Engineer: The target is a DUF4178 domain-containing protein: MGLFGRSKRIVEIKKGKKKKQREGSADTKSEELRDGSIGTIEGLDFTVLGKLVYDWGGGQWEEFYLEFPDTEEHKWLSKEGTTLELLDEVESTDAPDPAELKEGAVFDFQGEKVKVNEVGKAEIVLVKGSFPWSIAEGSQVTYADCEIDRTGEILSLEKHPGAGVEVYKGNEISRRSLELY

The starting design is a 65-residue minibinder: SEYREMLNKIIAFHEARLEELLEKLRRGVSSKGAKPSKDGKGRITIKELKIMFALIKILAVLYAQ

Where does it sit?

Analyst: Its two helices lie against target strands carrying G36, I38, D45, T47, L49 and E67, and reach loops that include the target's P69, D70, S130 and Y181. All structures and binding changes here are computed predictions, not observations.

Engineer: Call the best design so far the template. What does F to E at position 13 do?

Analyst: The variant is predicted to bind more tightly and becomes the template. In helix 1, F13 rests against the target's G36, whereas E13 forms a salt bridge with its R34. The pose also shifts, moving the binder's Y3 from target S130 to L49 and E67, so the charge pair may not be the cause.

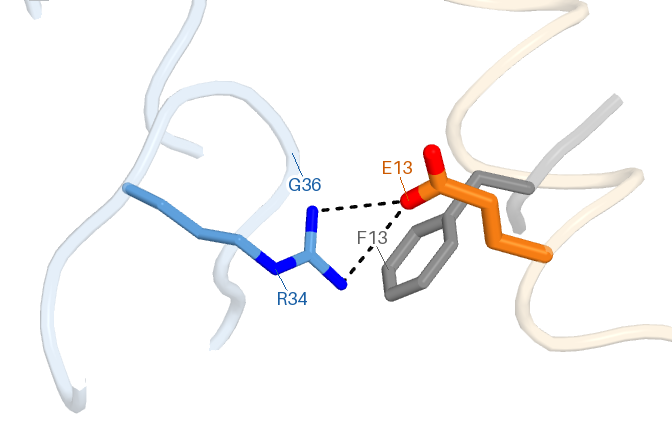
F to E at position 13, with the old side chain gray, the new one orange and target R34 and G36 blue. Throughout, dashed lines are the polar contacts of just the one model drawn; some don't hold up in repeat predictions, and the text doesn't count them.

Engineer: What about K to E at position 9 with I to E at position 51?

Analyst: The modelled interaction gets much stronger, and both replacements enter the template. Position 9, in helix 1, gives up a salt bridge with target D35. In helix 2, E51 keeps isoleucine's contact with target Y181 and adds I38. The binder's Y3 moves to the target's S130, F131 and P132. Neither replacement can be credited alone.

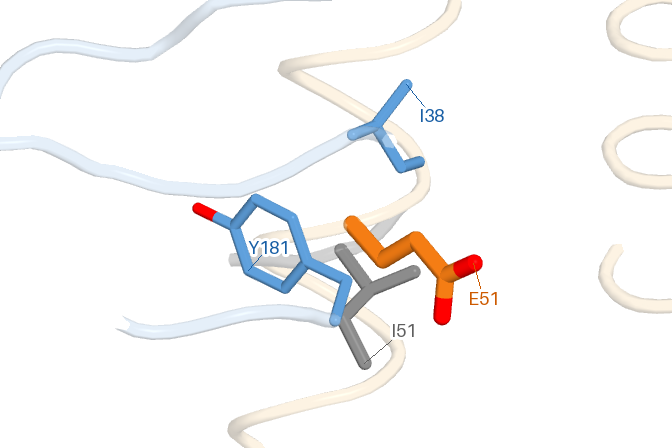
I to E at position 51, with target I38 and Y181.

Engineer: And I to Y at position 58?

Analyst: It is far less likely to bind, by the model, so the template stays. I58, in helix 2, nestles against target I38, T47 and P69. With tyrosine, the binder cannot be placed reliably. The large ring may not fit, but there are no dependable new contacts to confirm that.

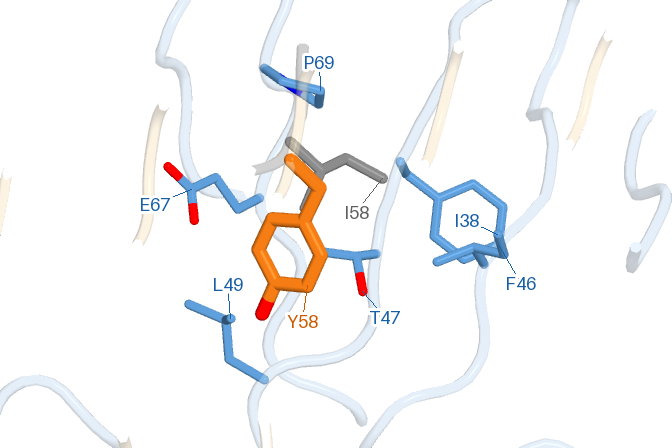
I to Y at position 58, with target I38, F46, T47, L49, E67 and P69.

Engineer: Suppose we combine E to K at position 13 and E to R at position 51.

Analyst: That gives a much poorer predicted binder, and neither is kept. K13 trades the salt bridge to target R34 for a salt bridge and backbone hydrogen bond with D35. R51 touches target I38 and Y181, as E51 does. Added positive charge may be unfavorable, but the contacts don't explain the loss or single out either replacement.

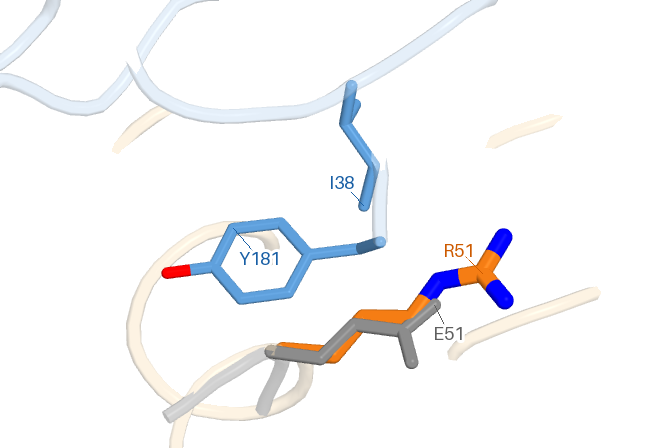
E to R at position 51, with target I38 and Y181.

Engineer: How does I to F at position 58 fare?

Analyst: It is predicted to bind much more weakly, so I58 stays. The ring keeps isoleucine's target partners and adds D45 and F46, while the binder's H14 rearranges against target G36 and I38. Touching more residues need not mean fitting better, and I infer that an aromatic ring crowds this spot.

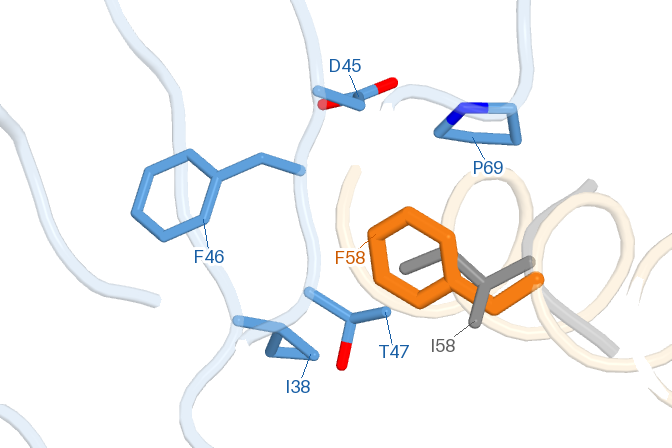
I to F at position 58, with target I38, D45, F46, T47 and P69.

Engineer: What happens with K to Q at position 47?

Analyst: The replacement is predicted to be harmful and is dropped. K47, in helix 2, hydrogen-bonds to the backbone of target L180 and lies against Y181. Glutamine holds no lasting contact, and the pose shifts. Lysine's reach and charged tip probably suit that backbone.

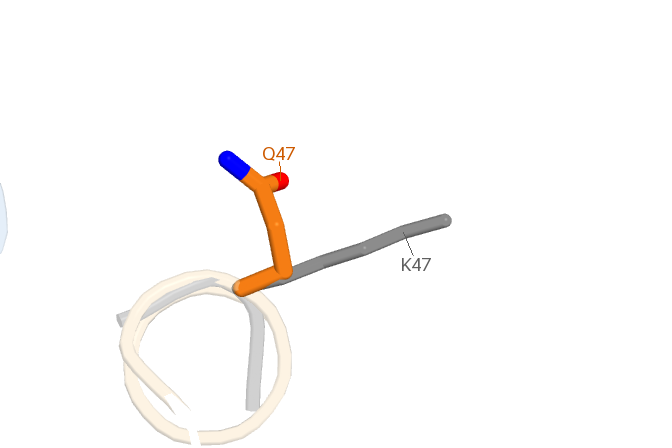
K to Q at position 47, with the old binder overlaid on the new pose.

Engineer: And E to V at position 13?

Analyst: Predicted binding is about the same, and the template keeps E13. Valine loses the salt bridge with target R34 and finds no regular partner. The bridge therefore looks dispensable, and the earlier gain at this position may owe more to removing phenylalanine.

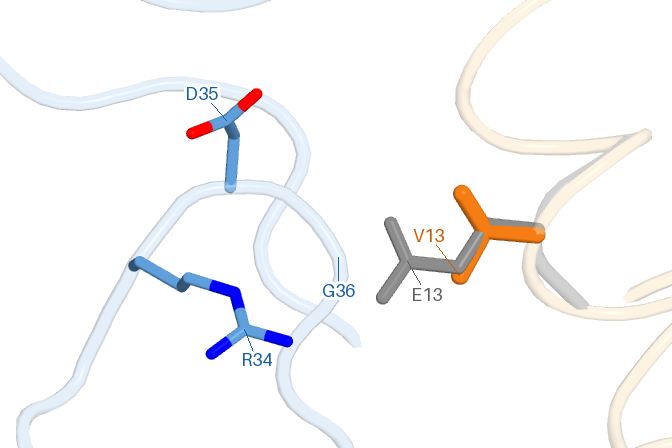
E to V at position 13, with target R34, D35 and G36.

Engineer: What about its neighbor, H to L at position 14?

Analyst: The modelled interaction gets far weaker, so H14 remains. Histidine sits against target G36 and hydrogen-bonds to T47. Leucine keeps neither contact, and the binder takes a different pose. Its side chain cannot form that hydrogen bond, which may help position helix 1.

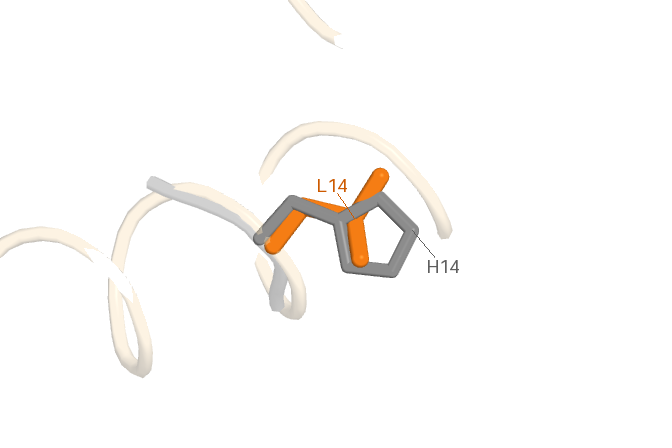
H to L at position 14, with the old binder overlaid on the new pose.

Engineer: What does A to L at position 54 give?

Analyst: A much poorer predicted binder, which is set aside. In helix 2, A54 lies against target D45 and Y181. Leucine also reaches I38 and G39, but the binder's K47 loses its hydrogen bond to target L180, and E51 loses target I38. The extra bulk seems to keep the helix from seating closely.

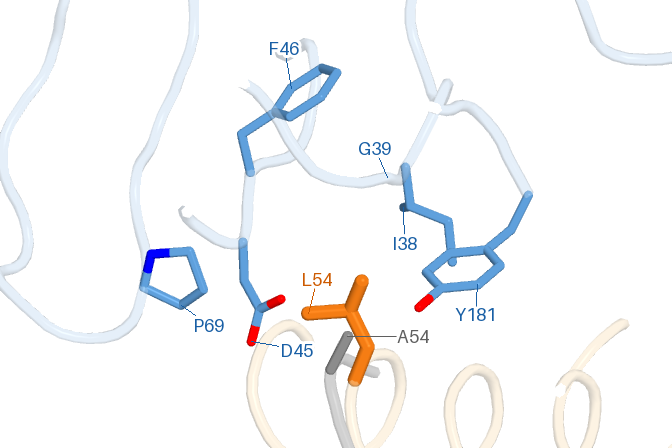
A to L at position 54, with target I38, G39, D45, F46, P69 and Y181.

Engineer: And M to E at position 6?

Analyst: This variant is more likely to bind, by the model, and becomes the template. In helix 1, M6 touches target G129 and S130, while E6 keeps only G129. The binder's E2 gains a hydrogen bond to target S134, and Y3 meets S134 too, while losing P132 and its backbone hydrogen bond to S130. The benefit may come from this resettling of the binder's N-terminus.

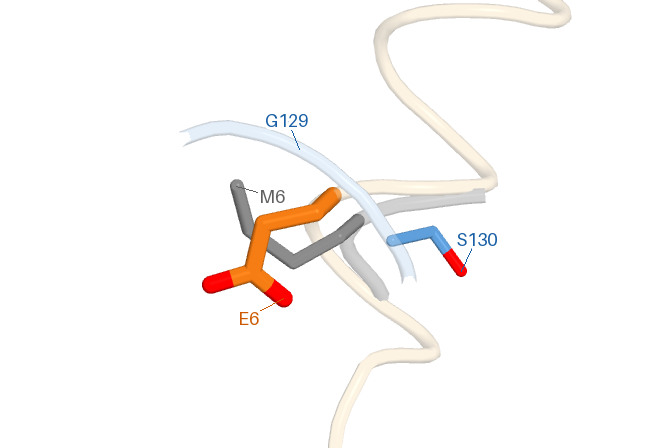
M to E at position 6, with target G129 and S130.

Engineer: How about E to F at position 13 with H to L at position 14?

Analyst: Together they are predicted to be very harmful, and the template is unchanged. The contacts with target R34, G36 and T47 disappear, and the binder sits differently. Leucine alone causes a large predicted loss in the earlier variant, so it could suffice here, but phenylalanine's share is unresolved.

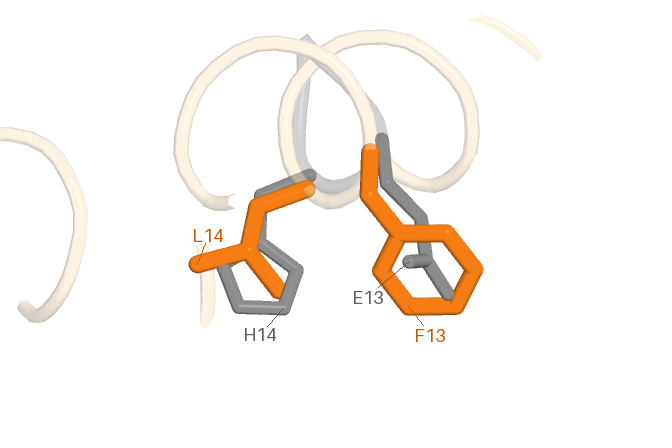
E to F at position 13 and H to L at position 14, with the old binder overlaid on the new pose.

Engineer: What follows from A to P at position 60?

Analyst: The variant is predicted to bind far more weakly, so A60 stays. Neither residue has a persistent target contact, yet the pose changes. Proline lacks the backbone hydrogen that a helix uses, so it probably distorts helix 2 near the binder's K57, I58 and V61.

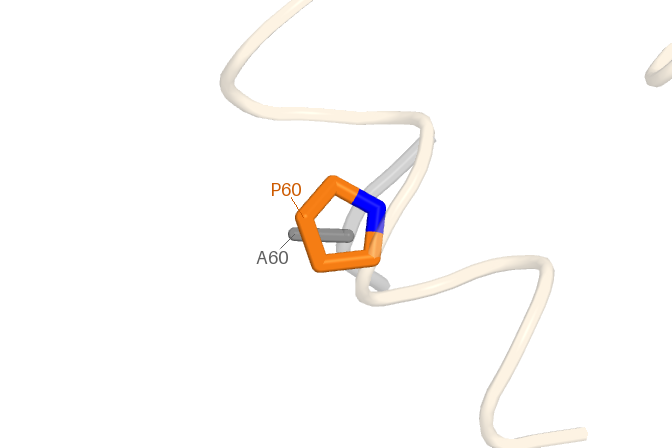
A to P at position 60, with the old binder overlaid on the new pose.

Engineer: And H to Q at position 14?

Analyst: By the model, it is much less likely to bind, and it is not kept. Histidine's contacts with target G36 and T47 give way to an uncertain placement of the binder. Glutamine can form hydrogen bonds, so taken with leucine, this suggests that both the ring's shape and its polarity matter.

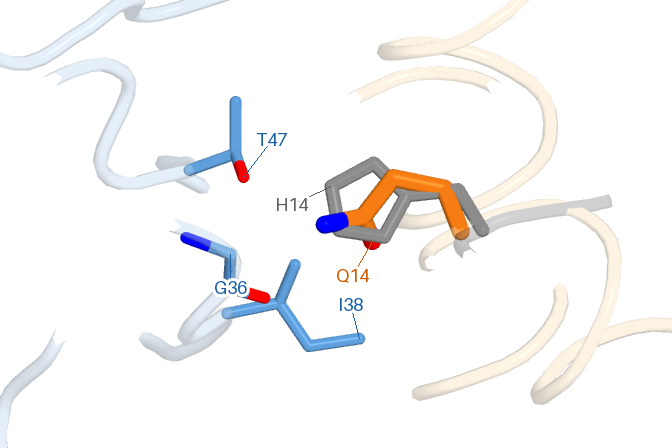
H to Q at position 14, overlaid on the earlier design's pose, with target G36, I38 and T47.

Engineer: What about I to M at position 58?

Analyst: The modelled interaction becomes much weaker, and I58 again stays. Methionine fails to hold target I38, T47 and P69, and the binder adopts another pose. Being hydrophobic is apparently not enough. Isoleucine's compact, branched shape seems to fit where a flexible chain or a ring does not.

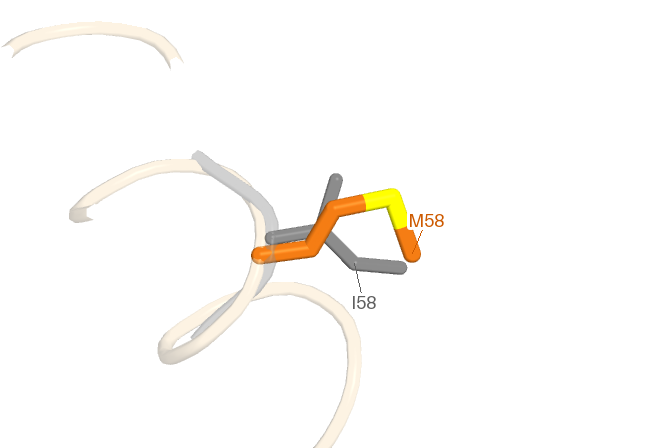
I to M at position 58, with the old binder overlaid on the new pose.

Engineer: And I to M at position 10?

Analyst: It makes a poorer predicted binder, so the template keeps I10. This helix 1 residue touches target L49, and methionine extends to D35 and G36 as well. Meanwhile the binder's E2 and Y3 lose target S134, which may outweigh those additions.

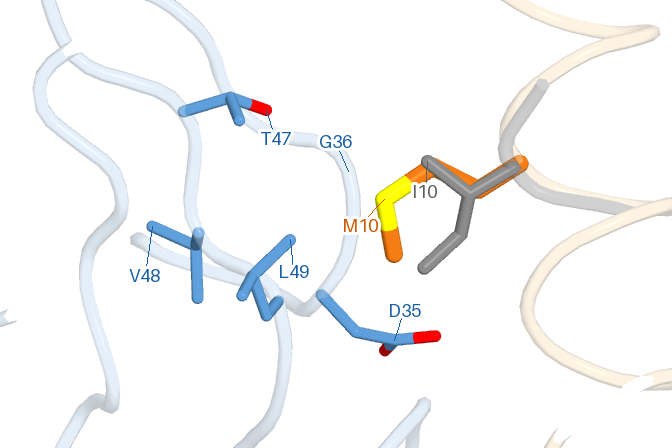
I to M at position 10, with target D35, G36, T47, V48 and L49.

Engineer: What does L to G at position 7 do?

Analyst: It is predicted to bind more weakly and is not carried forward. L7, in helix 1, only grazes target L49 and S130. Glycine makes a backbone hydrogen bond to S130, but the binder's E2 and Y3 no longer rest against target S134, and Y3 loses a hydrogen bond to the I135 backbone. Flexible glycine may loosen the start of the helix.

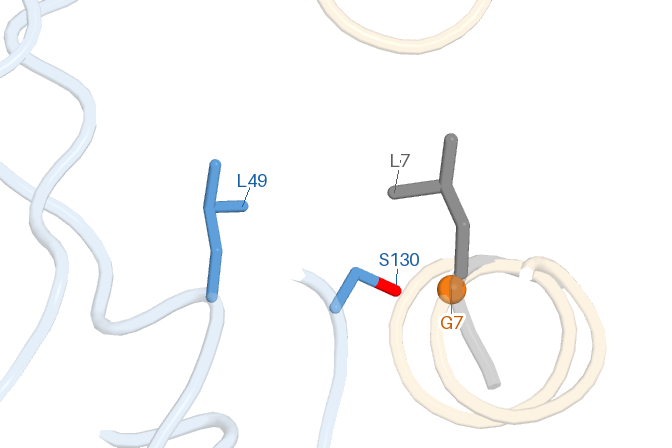
L to G at position 7, with target L49 and S130.

Engineer: Which design ranks best overall?

Analyst: The template with glutamate at positions 6, 9, 13 and 51. It is a far better predicted binder than the start, with a confidently modelled interface: SEYREELNEIIAEHEARLEELLEKLRRGVSSKGAKPSKDGKGRITIKELKEMFALIKILAVLYAQ

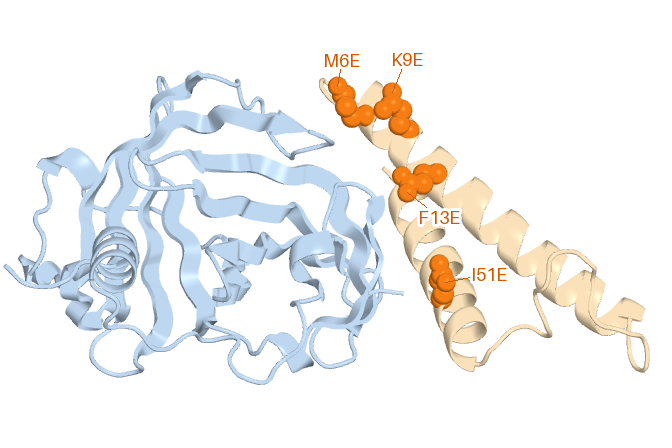
The final complex, with the target pale blue, the binder pale orange and side chains that differ from the start as orange spheres.

Engineer: So what does this target want from a binder?

Analyst: The predictions favor a close fit at the center: compact, branched I58 against target I38, T47 and P69, histidine at 14 to hydrogen-bond with target T47, and small A54 beside target D45 and Y181. Around these, they prefer lysine at 47 for the target's L180 backbone and isoleucine at 10 against its L49. The binder's K57 forms salt bridges with target D45 and D70, though no variant tests it.

They also favor glutamate at 6, with the N-terminus lying along the target loop around S134, and glutamates at 9 and 51 as a pair. Position 13 accepts glutamate or valine. They disfavor rings or methionine at 58, leucine or glutamine at 14, bulk at 54, positive charges at 13 and 51 together, and helix-disrupting residues such as glycine at 7 or proline at 60.